A minibinder against an Erysipelothrix phosphatase domain protein

The starting design, an 88-residue minibinder, lay against a tyrosine-specific protein phosphatase domain-containing protein from Erysipelothrix.

Target sequence: MIQCLNGGIAMSELINFRDFGGYPTKDGRKIKTGIFYRSGSYRDLTEEDRAYVKTLNIQNLHDFREPTELDKDERKEGLAKNVHNISASLHLGGFEEDPSVPYTVLSSESMIEFYEKLPFSNPAYQNVFKVLQEDDAVPYLHNCTAGKDRTGVATALIQLALGMHEDAIVYDYMLSMEAYDAIFENEVRRLKEGRTVETLLYKVPGLIIKPGYLKSALSAIIEKYGTYESYFEEEYGLDSEKLEALRNRYTER

Starting design: MIVIMDPAEILRNALRIIRYEYPNEGLKIVSRDVEPSEDGSIATVTLEMELGGKPFTLILKEEVEDLEEFIEEVDEIIEDFEEEYERQ

The binder's first helix covered a largely nonpolar target surface that included Y180, F184, L200, V204 and I208. Its third strand paired with the target loop around L106, and its N-terminal tail reached Y171 and M174. All structures and binding outcomes here were predicted, with no experimental measurements behind them.

Each variant was compared with the baseline, the best design up to that point. Residues numbered above 100 belong to the target, and all others to the binder.

1. N13V and E62Y replaced two polar residues. N13 had hydrogen-bonded to target Y180, while E62 had hydrogen-bonded to S108 and formed a salt bridge with K210. The predicted effect was negative, and no reliable pose emerged. Valine cannot make a side-chain hydrogen bond and tyrosine lacks the charge, so either loss could have mattered.

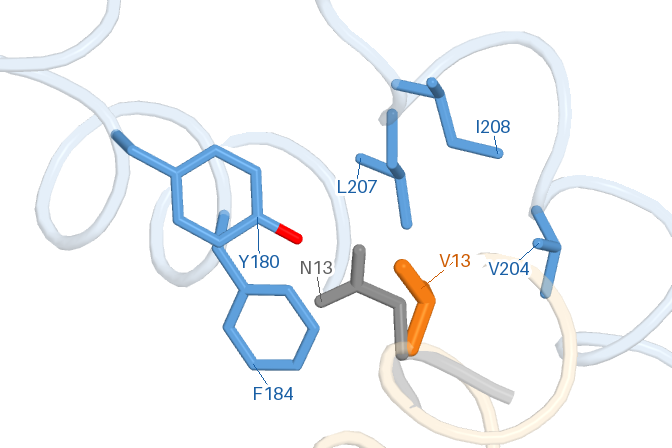
N13V near target Y180 and F184, with the old side chain gray, the new one orange and target residues blue. Throughout, dashed lines are the polar contacts of just the one model drawn; the text counts only contacts that most of the models share.

2. I10D, F56W, T57M and I59Y came together. I10 had touched target L106 and I208, F56 had contacted P102, Y103, E198 and L201, and T57 and I59 had paired with the target loop's backbone. Predicted affinity fell sharply, leaving the binding mode unresolved. Placing aspartate among nonpolar groups was one plausible cost.

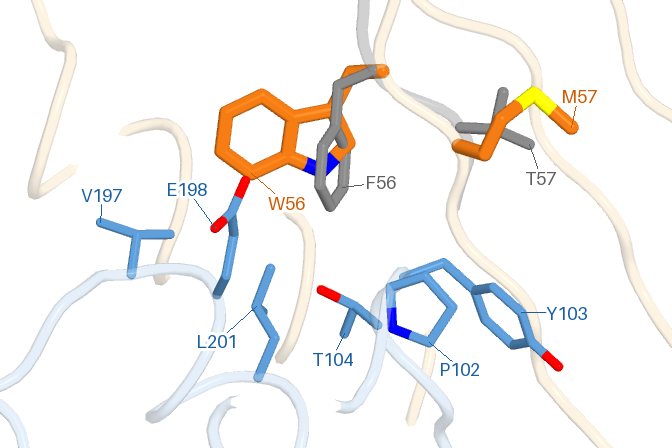
F56W and T57M beside target P102, Y103, T104 and L201.

3. Y22R and E62N altered a tyrosine resting on target V197 and the glutamate paired with K210. The variant was inferior by the score and could not be placed reliably. Exchanging a ring for a positive charge and neutralizing the acid may both have contributed.

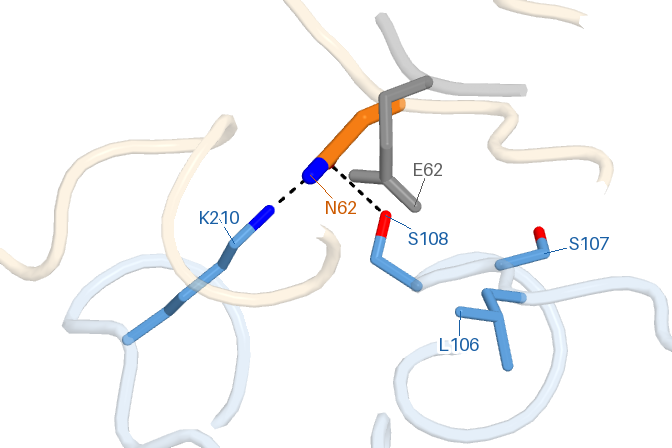
E62N with target S107, S108 and K210.

4. I4Y, R16Q, E21I and L60K changed residues that had met target P211, F184, K192 and L106, respectively, with E21 also touching V197. The predicted effect was strongly negative, and the pose uncertain. Lysine may have been a poor neighbor for nonpolar L106, although no mutation was tested alone.

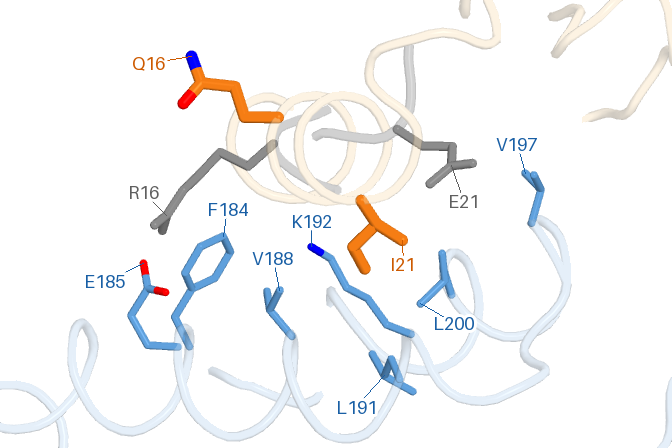
E21I and R16Q near target F184, V188, K192 and V197.

5. Y20W enlarged the ring lying on target V188, and E62N again replaced the partner of K210. Predicted affinity dropped steeply, with no dependable pose. Tryptophan may have crowded the helix contact, but its effect could not be separated from that of the lost charge.

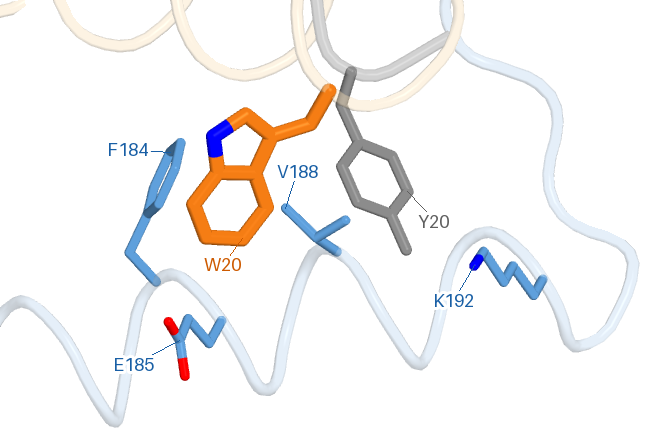
Y20W beside target F184, V188 and K192.

6. I4E, I10F, Y20A and I59F replaced side chains that had contacted target P211, L106 and I208, V188, and V105, in that order. By the score the variant was inferior, and its placement remained unclear. Phenylalanine may have been too bulky at position 10, while alanine offered little to cover V188.

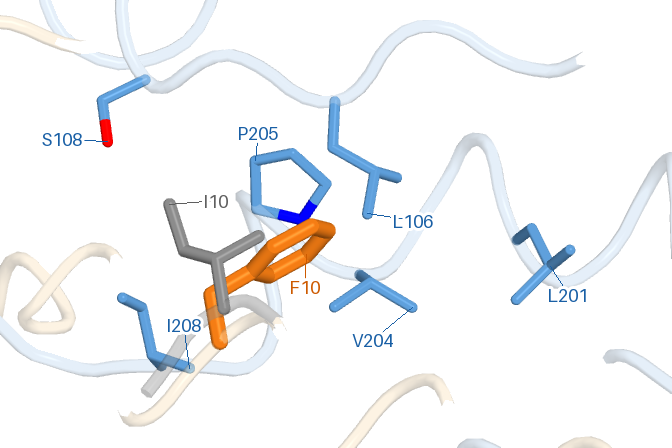
I10F, laid onto the earlier design's pose, near target L106, P205 and I208.

7. M5K, I18V, L58N and E62R were combined. M5 had lain against target M177, Y180 and I208, I18 against L201, L58 against L106, and E62 beside S108 and K210. The predicted effect was large and negative, without a credible pose. Three nonpolar side chains had become smaller or more polar, and arginine could have repelled K210.

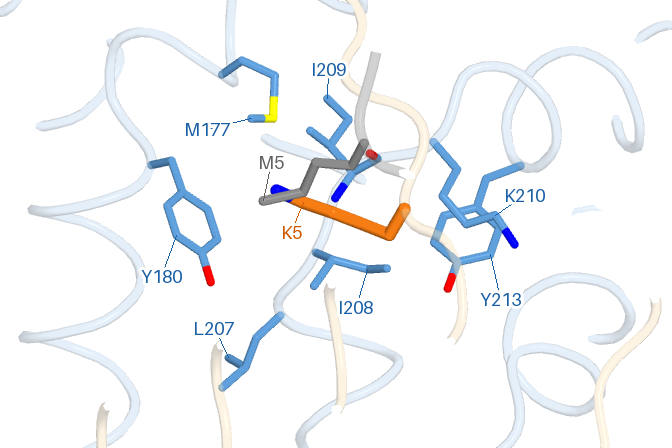
M5K, laid onto the earlier design's pose, near target M177, Y180 and I208.

8. N13T changed the hydrogen-bond partner of target Y180, and F56K replaced the ring touching P102, Y103, E198 and L201. Predicted affinity rose, and this variant became the baseline. T13 kept the Y180 bond and F184 contact while adding V204, L207 and I208. K56 only grazed E198, and the tail shifted, gaining contacts with Y171 and M174 as M5 lost earlier ones. Threonine's combination of hydroxyl and methyl groups probably suited this mixed site, though its contribution was not isolated.

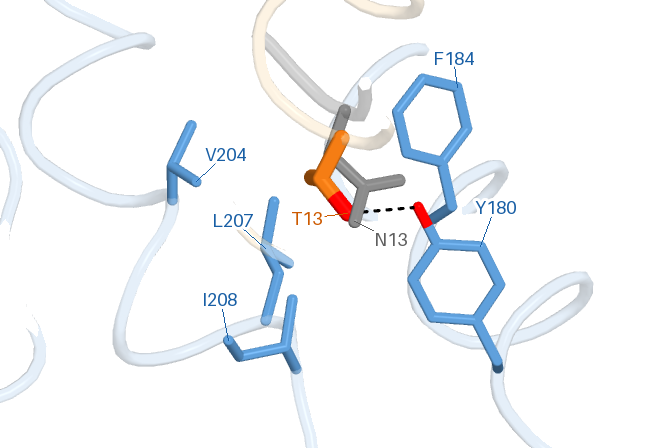
N13T among target Y180, F184, V204, L207 and I208.

9. T13I and R16H replaced the threonine bonded to target Y180 and an arginine that, in this baseline, touched F184 and formed a salt bridge with D181. The result was inferior by the score. I13 touched Y180, V204 and I208 without a hydrogen bond, and H16 retained only F184. Packing alone apparently did not compensate for the two lost polar interactions.

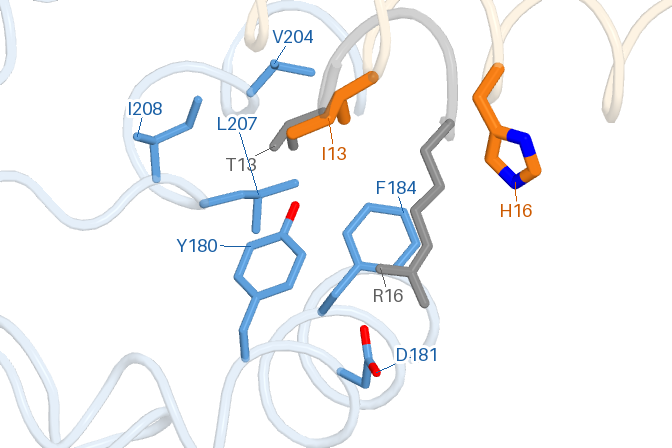
T13I and R16H near target Y180, D181 and F184.

10. E9N and E62L removed two acids, one lying against target I208 and the other paired with K210. Predicted affinity fell substantially, and no trustworthy pose remained. The binder may have lost favorable charge near K210, but either mutation could have been responsible.

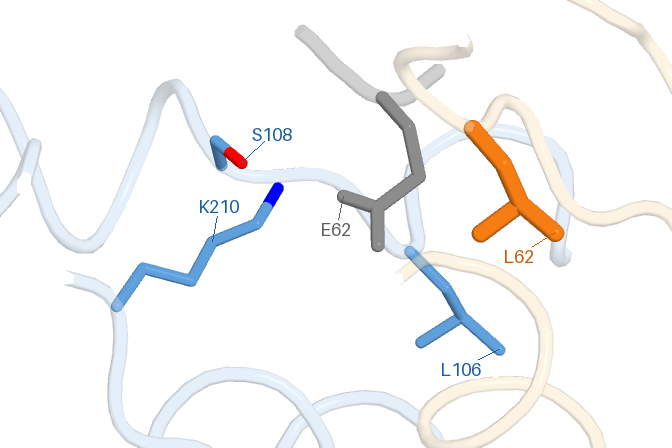
E62L with target L106, S108 and K210.

11. I59Y and K61L altered strand residues whose backbones had bonded to target T104 and L106, with I59 also touching V105. Predicted affinity was essentially unchanged, and the baseline was kept. The backbone bonds survived, Y59 still met V105, and L61 touched S107. Pairing through the main chain probably explained the tolerance for different side chains.

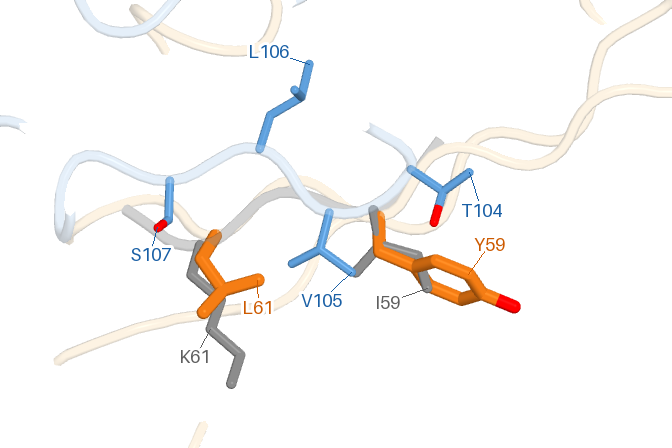
I59Y and K61L along target T104, V105, L106 and S107.

12. I17L reshaped a side chain contacting target F184, L200 and L201, while L60A shortened one contacting L106. The predicted effect was positive, and both mutations were carried forward. L17 kept the same partners, and A60 made only marginal contact with L106. V3 gained V170 and P211, while E62 lost its salt bridge, which was therefore apparently dispensable here. A subtly better fit was possible, but the contacts offered no clear explanation.

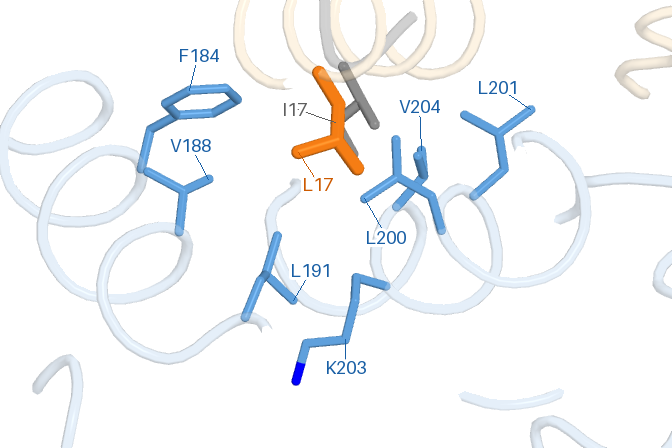
I17L near target F184, L200 and L201.

13. A8L enlarged a residue with no persistent target contact, and I10L changed one touching target L106, S107, I208 and K210. The variant was far inferior by the score, with no settled pose. The old contacts did not explain why such modest changes cost so much.

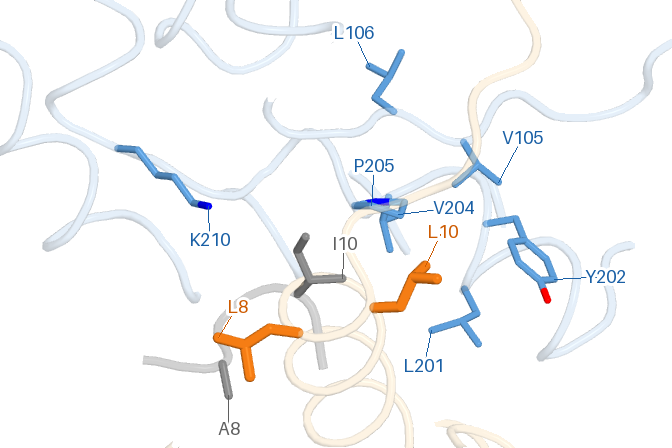
I10L and A8L with target L106, V204, P205 and K210.

14. I10L was tried again, with E9A, E21I and I42E. I10 had the same partners as before, E9 had touched target I208, E21 had lain against L200, and I42 had made no lasting target contact. Predicted affinity rose, and all four mutations entered the baseline. L10 met S107, P205 and I208, A9 and I21 kept their predecessors' partners, and E42 made no steady contact. L17 and I18 lost L201. Replacing two acids beside nonpolar target residues may have helped. Leucine was evidently acceptable at position 10 in this setting, which cast suspicion on A8L in variant 13.

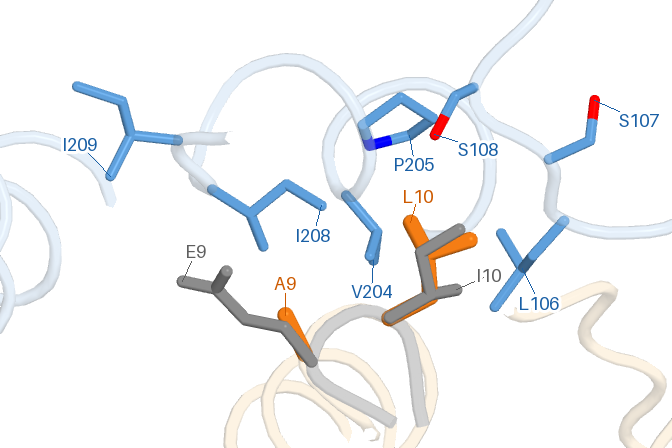
I10L and E9A near target S107, P205 and I208.

15. L10E, R16W, L17W and Y20F all fell within the first helix. L10 had contacted target S107, P205 and I208, R16 had met D181 and F184, L17 had touched F184 and L200, and Y20 had rested on V188. The predicted effect was severely negative, and the pose could not be established. An acid at a nonpolar site, a lost salt bridge and crowding by two tryptophans were all possible causes.

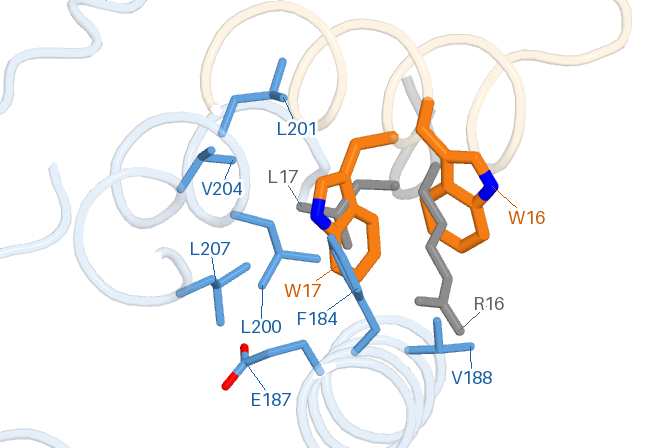
L17W and R16W near target F184, V188 and L200.

Variant 14 was the best overall, far superior to the start by the score and with a confidently predicted interface. It carried E9A, I10L, N13T, I17L, E21I, I42E, F56K and L60A.

Final design: MIVIMDPAALLRTALRLIRYIYPNEGLKIVSRDVEPSEDGSEATVTLEMELGGKPKTLIAKEEVEDLEEFIEEVDEIIEDFEEEYERQ

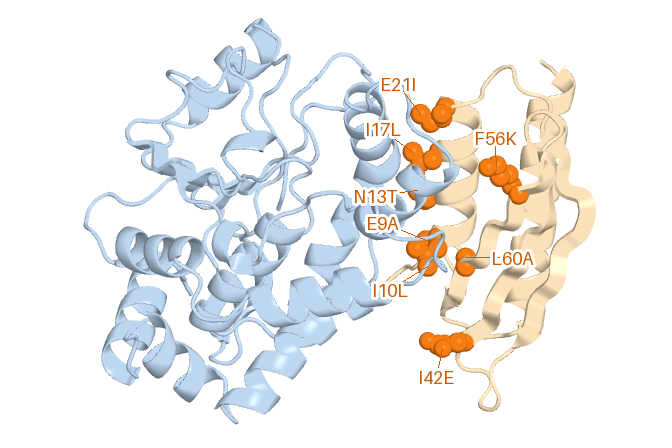
The final complex, with the target pale blue, the binder pale orange and side chains that differ from the start as orange spheres.

The predictions favored a binder helix with medium-sized aliphatic side chains at positions 10, 17 and 21, facing target I208, F184 and L200. Position 13 did best with threonine, which hydrogen-bonded to Y180 while fitting among nonpolar neighbors. The best design also kept arginine at 16 for D181, and tyrosines at 20 and 22 against V188 and V197.

Along the strand, the models favored backbone pairing with target L106 through positions 59 and 61, where side chains could vary, and accepted alanine at 60. The final model added salt bridges from K56 to target E198 and from E63 to K210, while the nonpolar tail covered Y171, M174 and P211.

The predictions disfavored variants with an acid or a ring at position 10, a purely nonpolar residue at 13, tryptophan on the helix face, or a replacement for E62. Because every variant combined mutations, these preferences remained inferences about individual positions.